Researcher: How does a binder grip a surface where small nonpolar side chains lie among glutamates, aspartate and lysines, covering the former without stripping water from charges left unpaired? The target is a C_GCAxxG_C_C family protein from Dorea formicigenerans, possibly one domain of it, and the design is a 69-residue minibinder.

Target sequence: MTYYKGKGMNCAETTLLAANEAWNLEIPEDSIKLMGGFGGGMGSGNVCGAISGGIAALSYRFVKETGHKSPELMKYVKEYVLSVQKEMGSINCRDLHIQYATAEEKCYPTIEQIVKILDQIYKAACYELNNDNILKDAP

Starting binder: QFGPDDPPEDEGDYMAAAAVAILRLRRRWDRRGGDLDSPEARREQRRSVREAIERARRAARARRRARAQ

The two are predicted to dock like this:
Amino acid sequence: MTYYKGKGMNCAETTLLAANEAWNLEIPEDSIKLMGGFGGGMGSGNVCGAISGGIAALSYRFVKETGHKSPELMKYVKEYVLSVQKEMGSINCRDLHIQYATAEEKCYPTIEQIVKILDQIYKAACYELNNDNILKDAP
Amino acid sequence: QFGPDDPPEDEGDYMAAAAVAILRLRRRWDRRGGDLDSPEARREQRRSVREAIERARRAARARRRARAQ
Repeated sequence: MTYYKGKGMNCAETTLLAANEAWNLEIPEDSIKLMGGFGGGMGSGNVCGAISGGIAALSYRFVKETGHKSPELMKYVKEYVLSVQKEMGSINCRDLHIQYATAEEKCYPTIEQIVKILDQIYKAACYELNNDNILKDAP
Repeated sequence: QFGPDDPPEDEGDYMAAAAVAILRLRRRWDRRGGDLDSPEARREQRRSVREAIERARRAARARRRARAQ
């Protein structure tokens, strides 16, 4: 709902904001700017912004001090990226656009699938790390 | 050179609405002990996404119309 109010966000910003709302992460709104450069596959058609934004959400949720001190997070980041590669055939914006985008649906099929994978990873991480905010907020 | 490009100003709103709808629906199914990969869950997720996108598209059209006036 909130995200359709004409903000003009790219896929990375979009994915981070969606996770922020759905997982109650409480990321400051101004911090979403960090994702601005990740759109369009980092401006180069490389890693998809939806993946980058998802990694940012996982980082905010599970890094306490530094990424170097968060080996469990890195396990889940690896699983996320490899799952996208396996299920969709590429992690790169250029390839995903060629394979999945259409004139009518644009990037929605790509976003839909990447977000499903992201949620699977998030749930697994929460269960194993005993951080189960998803279960508390479910109706 | 472009892959999935940054969407037009209002298209990002559609994508965000779809992503939130997917994540919230999956949490509801998980809480109920449902199978997120069942045909029923997939149909509901697809429907929820389509509805979210359509609402966002209508809102975007209304905003464009208001700005043109």

Modeller: Every structure and change in binding here is a computed prediction, not a measurement.

Researcher: Binder R31, in the first helix, rests against target A138 and P139 and hydrogen-bonds to the P139 backbone. After R31E, does the binder attach better?

Modeller: No, it is predicted to attach about as before. The glutamate finds no steady partner, which suggests that the arginine's contacts contribute little. The starting design remains the running best.

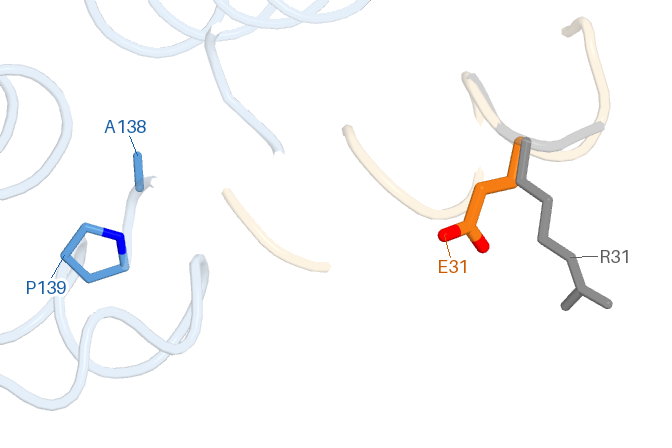
R31E beside target A138 and P139, with the old side chain gray, the new one orange and target residues blue. Here and below, any dashes link polar atoms that lie close in one sampled model; a bond that most other predictions lack is treated as absent in the text.

Researcher: In the same helix, A16 touches target T14, and R24 forms a salt bridge with target E21. Is binding stronger or weaker with A16L/R24K?

Modeller: Much stronger in the prediction, making this the running best. The pose shifts, and L16 reaches target Y4, M9, T14, L17 and A18. Binder K24 keeps the salt bridge and also touches target A22. Leucine probably fills nonpolar space that alanine leaves empty, though neither substitution is tested alone.

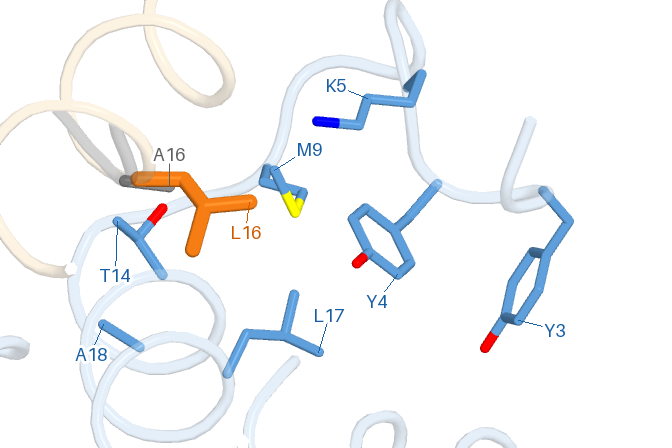
A16L among target Y4, M9, T14, L17 and A18.

Researcher: Binder loop residue G3 grazes target K106, while Q45 in the second helix has no steady contact. Is binding better after G3L/Q45H, or not?

Modeller: Not. It is predicted to be far worse, and no reliable bound arrangement emerges. The loop may need glycine's flexibility or small size, but the contacts do not explain the loss or identify the substitution responsible.

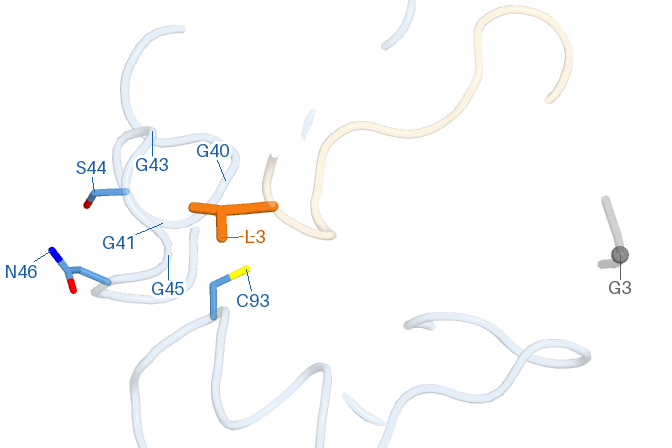
G3L laid onto the earlier design's pose, near target G40, G41, S44 and C93.

Researcher: R63, in the binder's second helix, lies against target K5. Is the R63K mutant a better binder than the running best?

Modeller: No, it is modelled as a poorer one. Lysine only brushes target K5, the pose shifts, and binder F2 leaves target E105 and Y108. With charge unchanged, arginine's reach or broad, flat tip may be what matters.

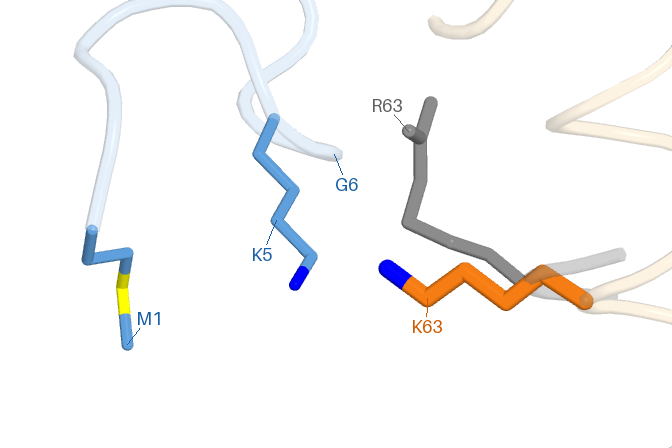
R63K near target M1, K5 and G6.

Researcher: E11, in the binder's first helix, makes a salt bridge with target K106. Would the E11Y mutant outcompete the running best?

Modeller: Yes, it is expected to, and E11Y is carried forward. Tyrosine lies against target K106, while binder A18 and V49 gain contact with target Y108. An aromatic ring along lysine's hydrocarbon stem may be worth more than a salt bridge competing with water.

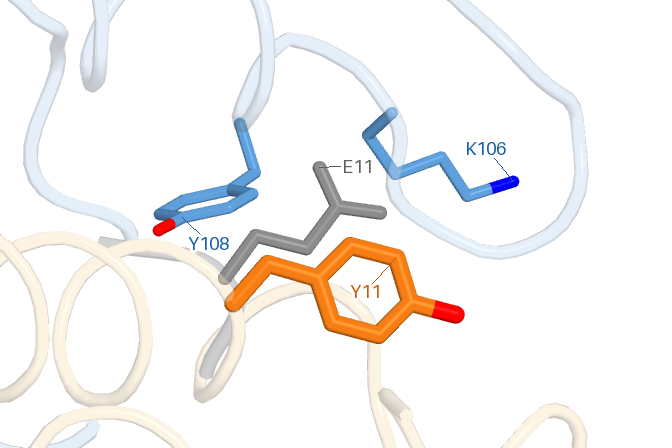
E11Y beside target K106 and Y108.

Researcher: Y11D/M15E replaces that tyrosine on target K106, along with binder M15, which touches target C107 and I111. Does this mutant attach better?

Modeller: No, it is predicted to attach far less well. In a shifted pose, D11 scarcely reaches target K106, and E15 sits against target I111. Putting a carboxylate on a nonpolar surface is probably costly, and losing the ring may add to that cost.

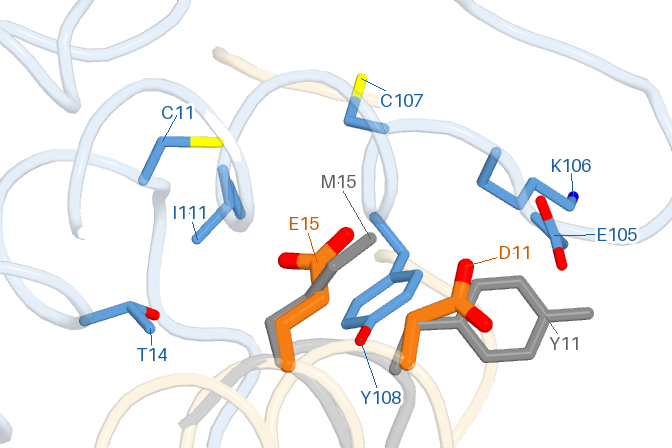
Y11D/M15E with target K106, C107, Y108 and I111.

Researcher: Early in the first helix, binder E9 shares a backbone hydrogen bond with target G8. Near its other end, D30 pairs with target K123. Stronger or weaker with E9L/D30L?

Modeller: Far weaker by prediction, with no dependable placement on the target. Leucine cannot replace the aspartate's salt bridge, and both sites may prefer polar residues, but their effects cannot be separated here.

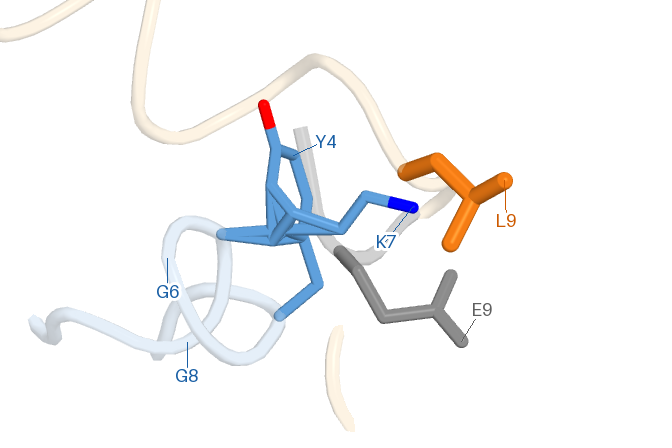
E9L near target Y4, G6, K7 and G8.

Researcher: Binder loop residue F2 touches target E105 and K106, and V20 in the first helix meets target A18 and E21. Is binding better after F2Y/V20K, or not?

Modeller: Not. The computed binding is far worse. Y2 moves to target Y108, and K20 adds a salt bridge to target E21, but binder Y11 loses target K106 and binder M15 loses target C107 and I111. The new charge pair apparently cannot make up for the rearranged packing.

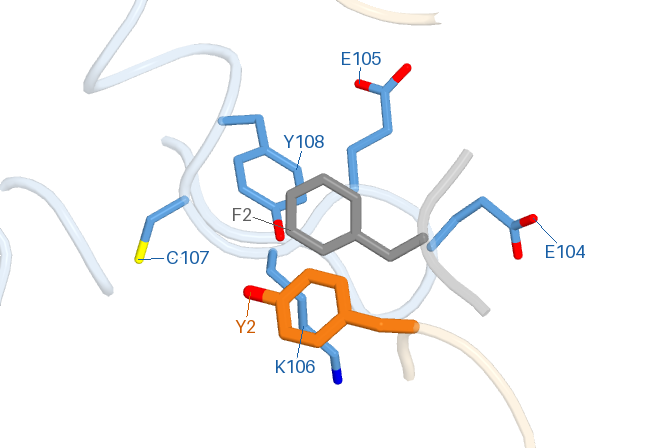
F2Y beside target E105, K106 and Y108.

Researcher: Y11E/I22K takes the ring off target K106 and changes binder I22, which rests on target E112 and V115. Is this a better binder than the running best?

Modeller: No, it is predicted to be much poorer. E11 still touches target K106. K22 pairs with target E112 and meets K116, but leaves V115 as the pose shifts. Undoing E11Y probably costs something, and so may trading isoleucine's nonpolar contact for a charge beside another lysine.

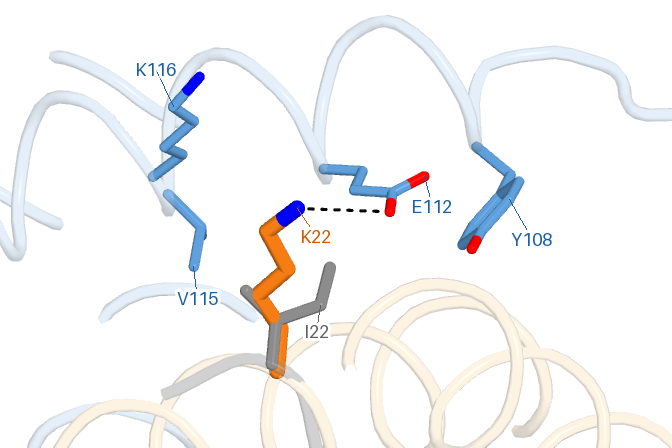
I22K among target Y108, E112, V115 and K116.

Researcher: With only that isoleucine on target E112 and V115 changed, would I22Y outcompete the running best?

Modeller: No, it is expected to lose by a wide margin. Tyrosine keeps both contacts and adds target K116, but binder L23, R26 and R27 lose target A19, K116 and Y122, respectively. The larger ring seems to gain its contact at its neighbours' expense.

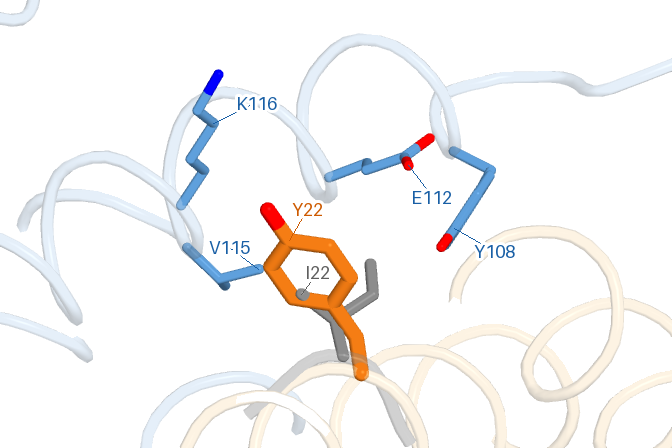
I22Y among target Y108, E112, V115 and K116.

Researcher: Binder K24 pairs with target E21 and touches A22. One turn along, binder R27 lies against target W23 and Y122 and pairs with D119. Does K24W/R27Y attach better?

Modeller: No, far less well in the model. W24 has no stable contact, Y27 just grazes target K123, and binder R26 ends up near that same positive lysine. Losing the salt bridges without useful aromatic packing in return is the likely cause.

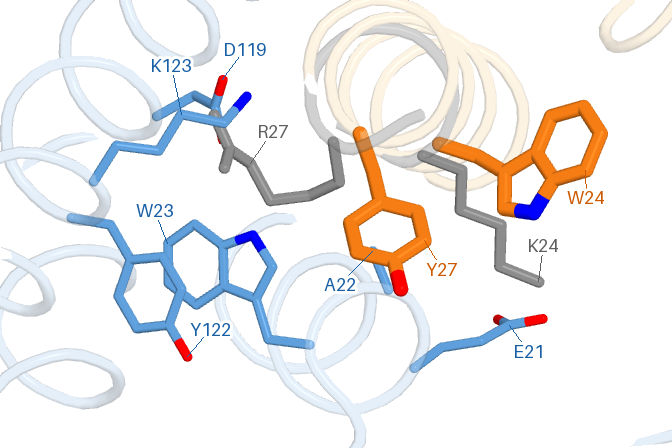
K24W/R27Y with target E21, W23, D119, Y122 and K123.

Researcher: Binder E9 holds target G8 through their backbones. Is binding stronger or weaker with E9F alone?

Modeller: Weaker, as modelled. The hydrogen bond survives and F9 packs against target G8, but contacts elsewhere reshuffle, with binder M15 leaving target C107. This loop may suit a polar neighbour better, although the local contacts do not explain the loss.

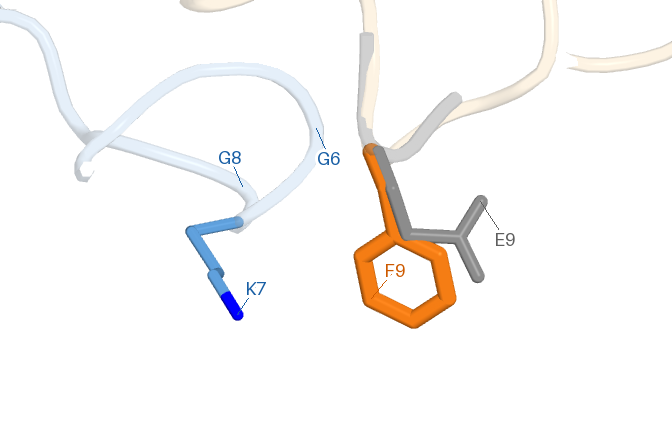
E9F beside target G6, K7 and G8.

Researcher: L23, in the binder's first helix, nestles among target A18, A19, A22, V115 and D119. Is binding better after L23Y, or not?

Modeller: Not. It is predicted to be far worse, and the binder has no convincing docked position. This alanine-lined space between target helices probably fits leucine but cannot take a long, rigid ring ending in a hydroxyl.

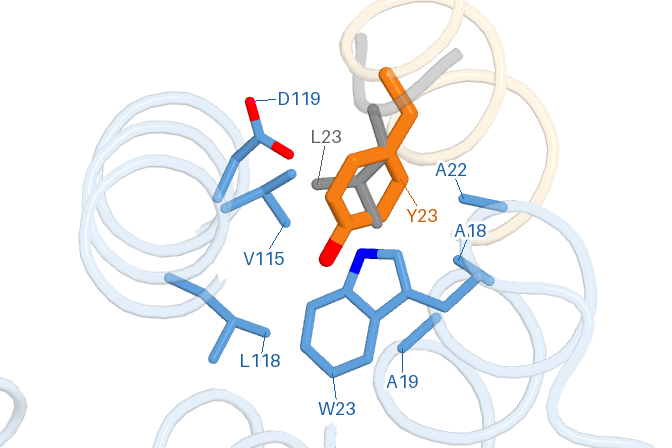
L23Y with target A18, A19, A22, V115 and D119.

Researcher: M15L/L23W changes that same leucine and the binder methionine on target C107 and I111. Is this mutant a better binder than the running best?

Modeller: No, a far poorer one by prediction. It docks differently: binder L15 takes over the patch around target A18, A19 and V115, while binder W23 lands on target Y108. Tryptophan may be too large for the original site, consistent with L23Y, though M15L could also contribute.

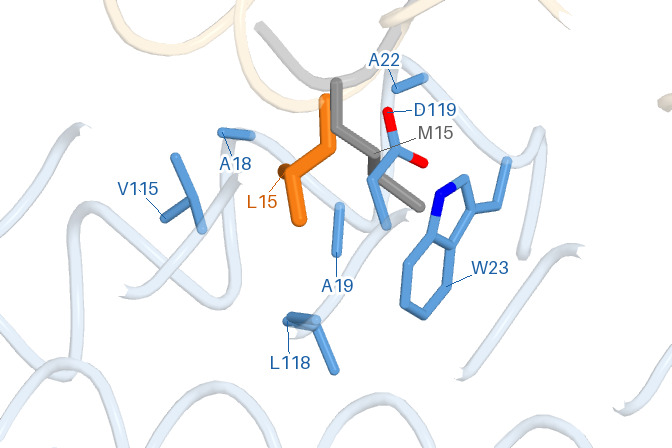
M15L near target A18, A19, W23 and V115, with the old binder laid onto the new pose.

Researcher: E9N/A41F changes the binder glutamate whose backbone bonds to target G8, plus a second-helix alanine with no steady target contact. Would it outcompete the running best?

Modeller: Yes, it is predicted to, and it becomes the running best. N9 keeps the backbone bond and touches target K7 and G8, while binder F2 gains a backbone bond to target E104. A compact polar residue may suit this loop. Binder F41 makes no steady contact but could influence the binder's fold, so neither substitution gets sole credit.

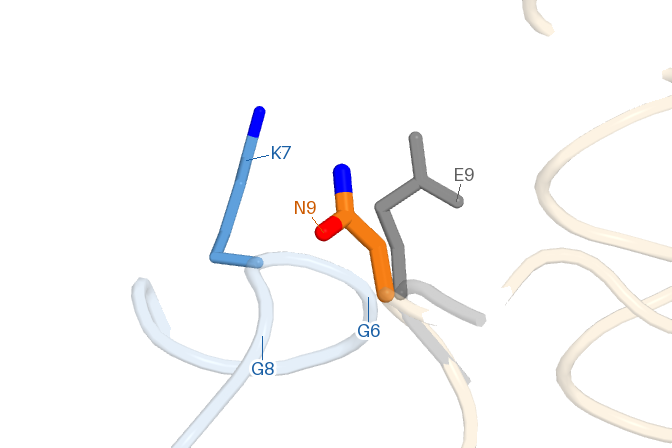
E9N beside target G6, K7 and G8.

Researcher: Binder R63 still lies against target K5. In this background, does R63K make the binder attach better?

Modeller: No, it is again predicted to attach less well. Lysine hardly reaches target K5, binder F2 loses its bond to target E104, and binder N9 leaves target K7. The repeat supports the inference that arginine's shape matters here.

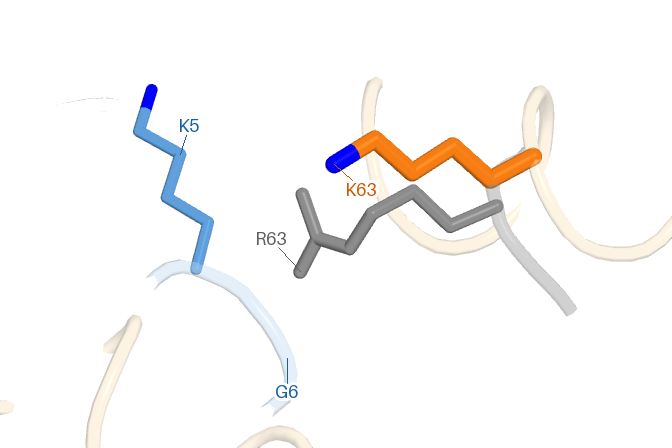
R63K near target K5 and G6.

Researcher: Binder R26 touches target K116 and pairs with D119, while binder R27 now only skims target A22, W23, D119 and Y122. Stronger or weaker with R26W/R27E?

Modeller: Much weaker in the prediction, with no trustworthy bound structure. Removing the salt bridge to target D119 while placing another negative charge nearby probably spoils the charge match, though each substitution's share is unknown.

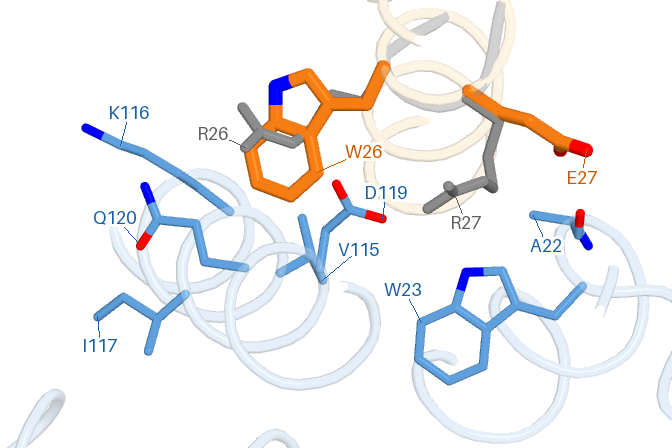
R26W/R27E laid onto the earlier design's pose, near target A22, W23, K116 and D119.

Researcher: Which design is best overall?

Modeller: The one carrying A16L/R24K, E11Y and E9N/A41F. It is predicted to bind far better than the start, with a confidently modelled interface.

Final binder: QFGPDDPPNDYGDYMLAAAVAILKLRRRWDRRGGDLDSPEFRREQRRSVREAIERARRAARARRRARAQ

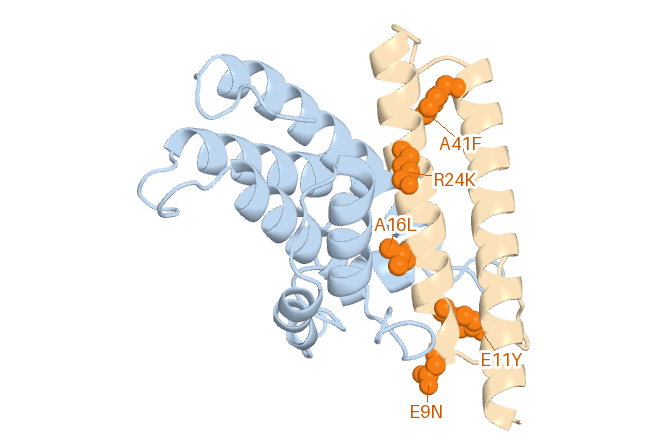
The final complex, with the target pale blue, the binder pale orange and side chains that differ from the start as orange spheres.

Researcher: What does this target want from a binder?

Modeller: The predictions favor a helix with an aliphatic centre. Binder L16 covers target M9, T14, L17 and A18, and binder M15 lies by target C107 and Y108. Binder V20 and L23 meet target A18, and binder I22 reaches target V115.

Around that centre they favor matched charges: binder K24, R26 and D30 opposite target E21, D119 and K123, respectively. Along the target's loops, they favor aromatic binder F2 and Y11 against target K106, arginine at binder position 63 against target K5 and, less certainly, a small polar residue at binder position 9 beside target G8.

They disfavor tyrosine at binder positions 22 and 23, phenylalanine at 9 and lysine at 63. The double mutants also caution against putting charges in the aliphatic centre or replacing the salt bridges at binder positions 24, 26 and 30 with hydrophobic side chains.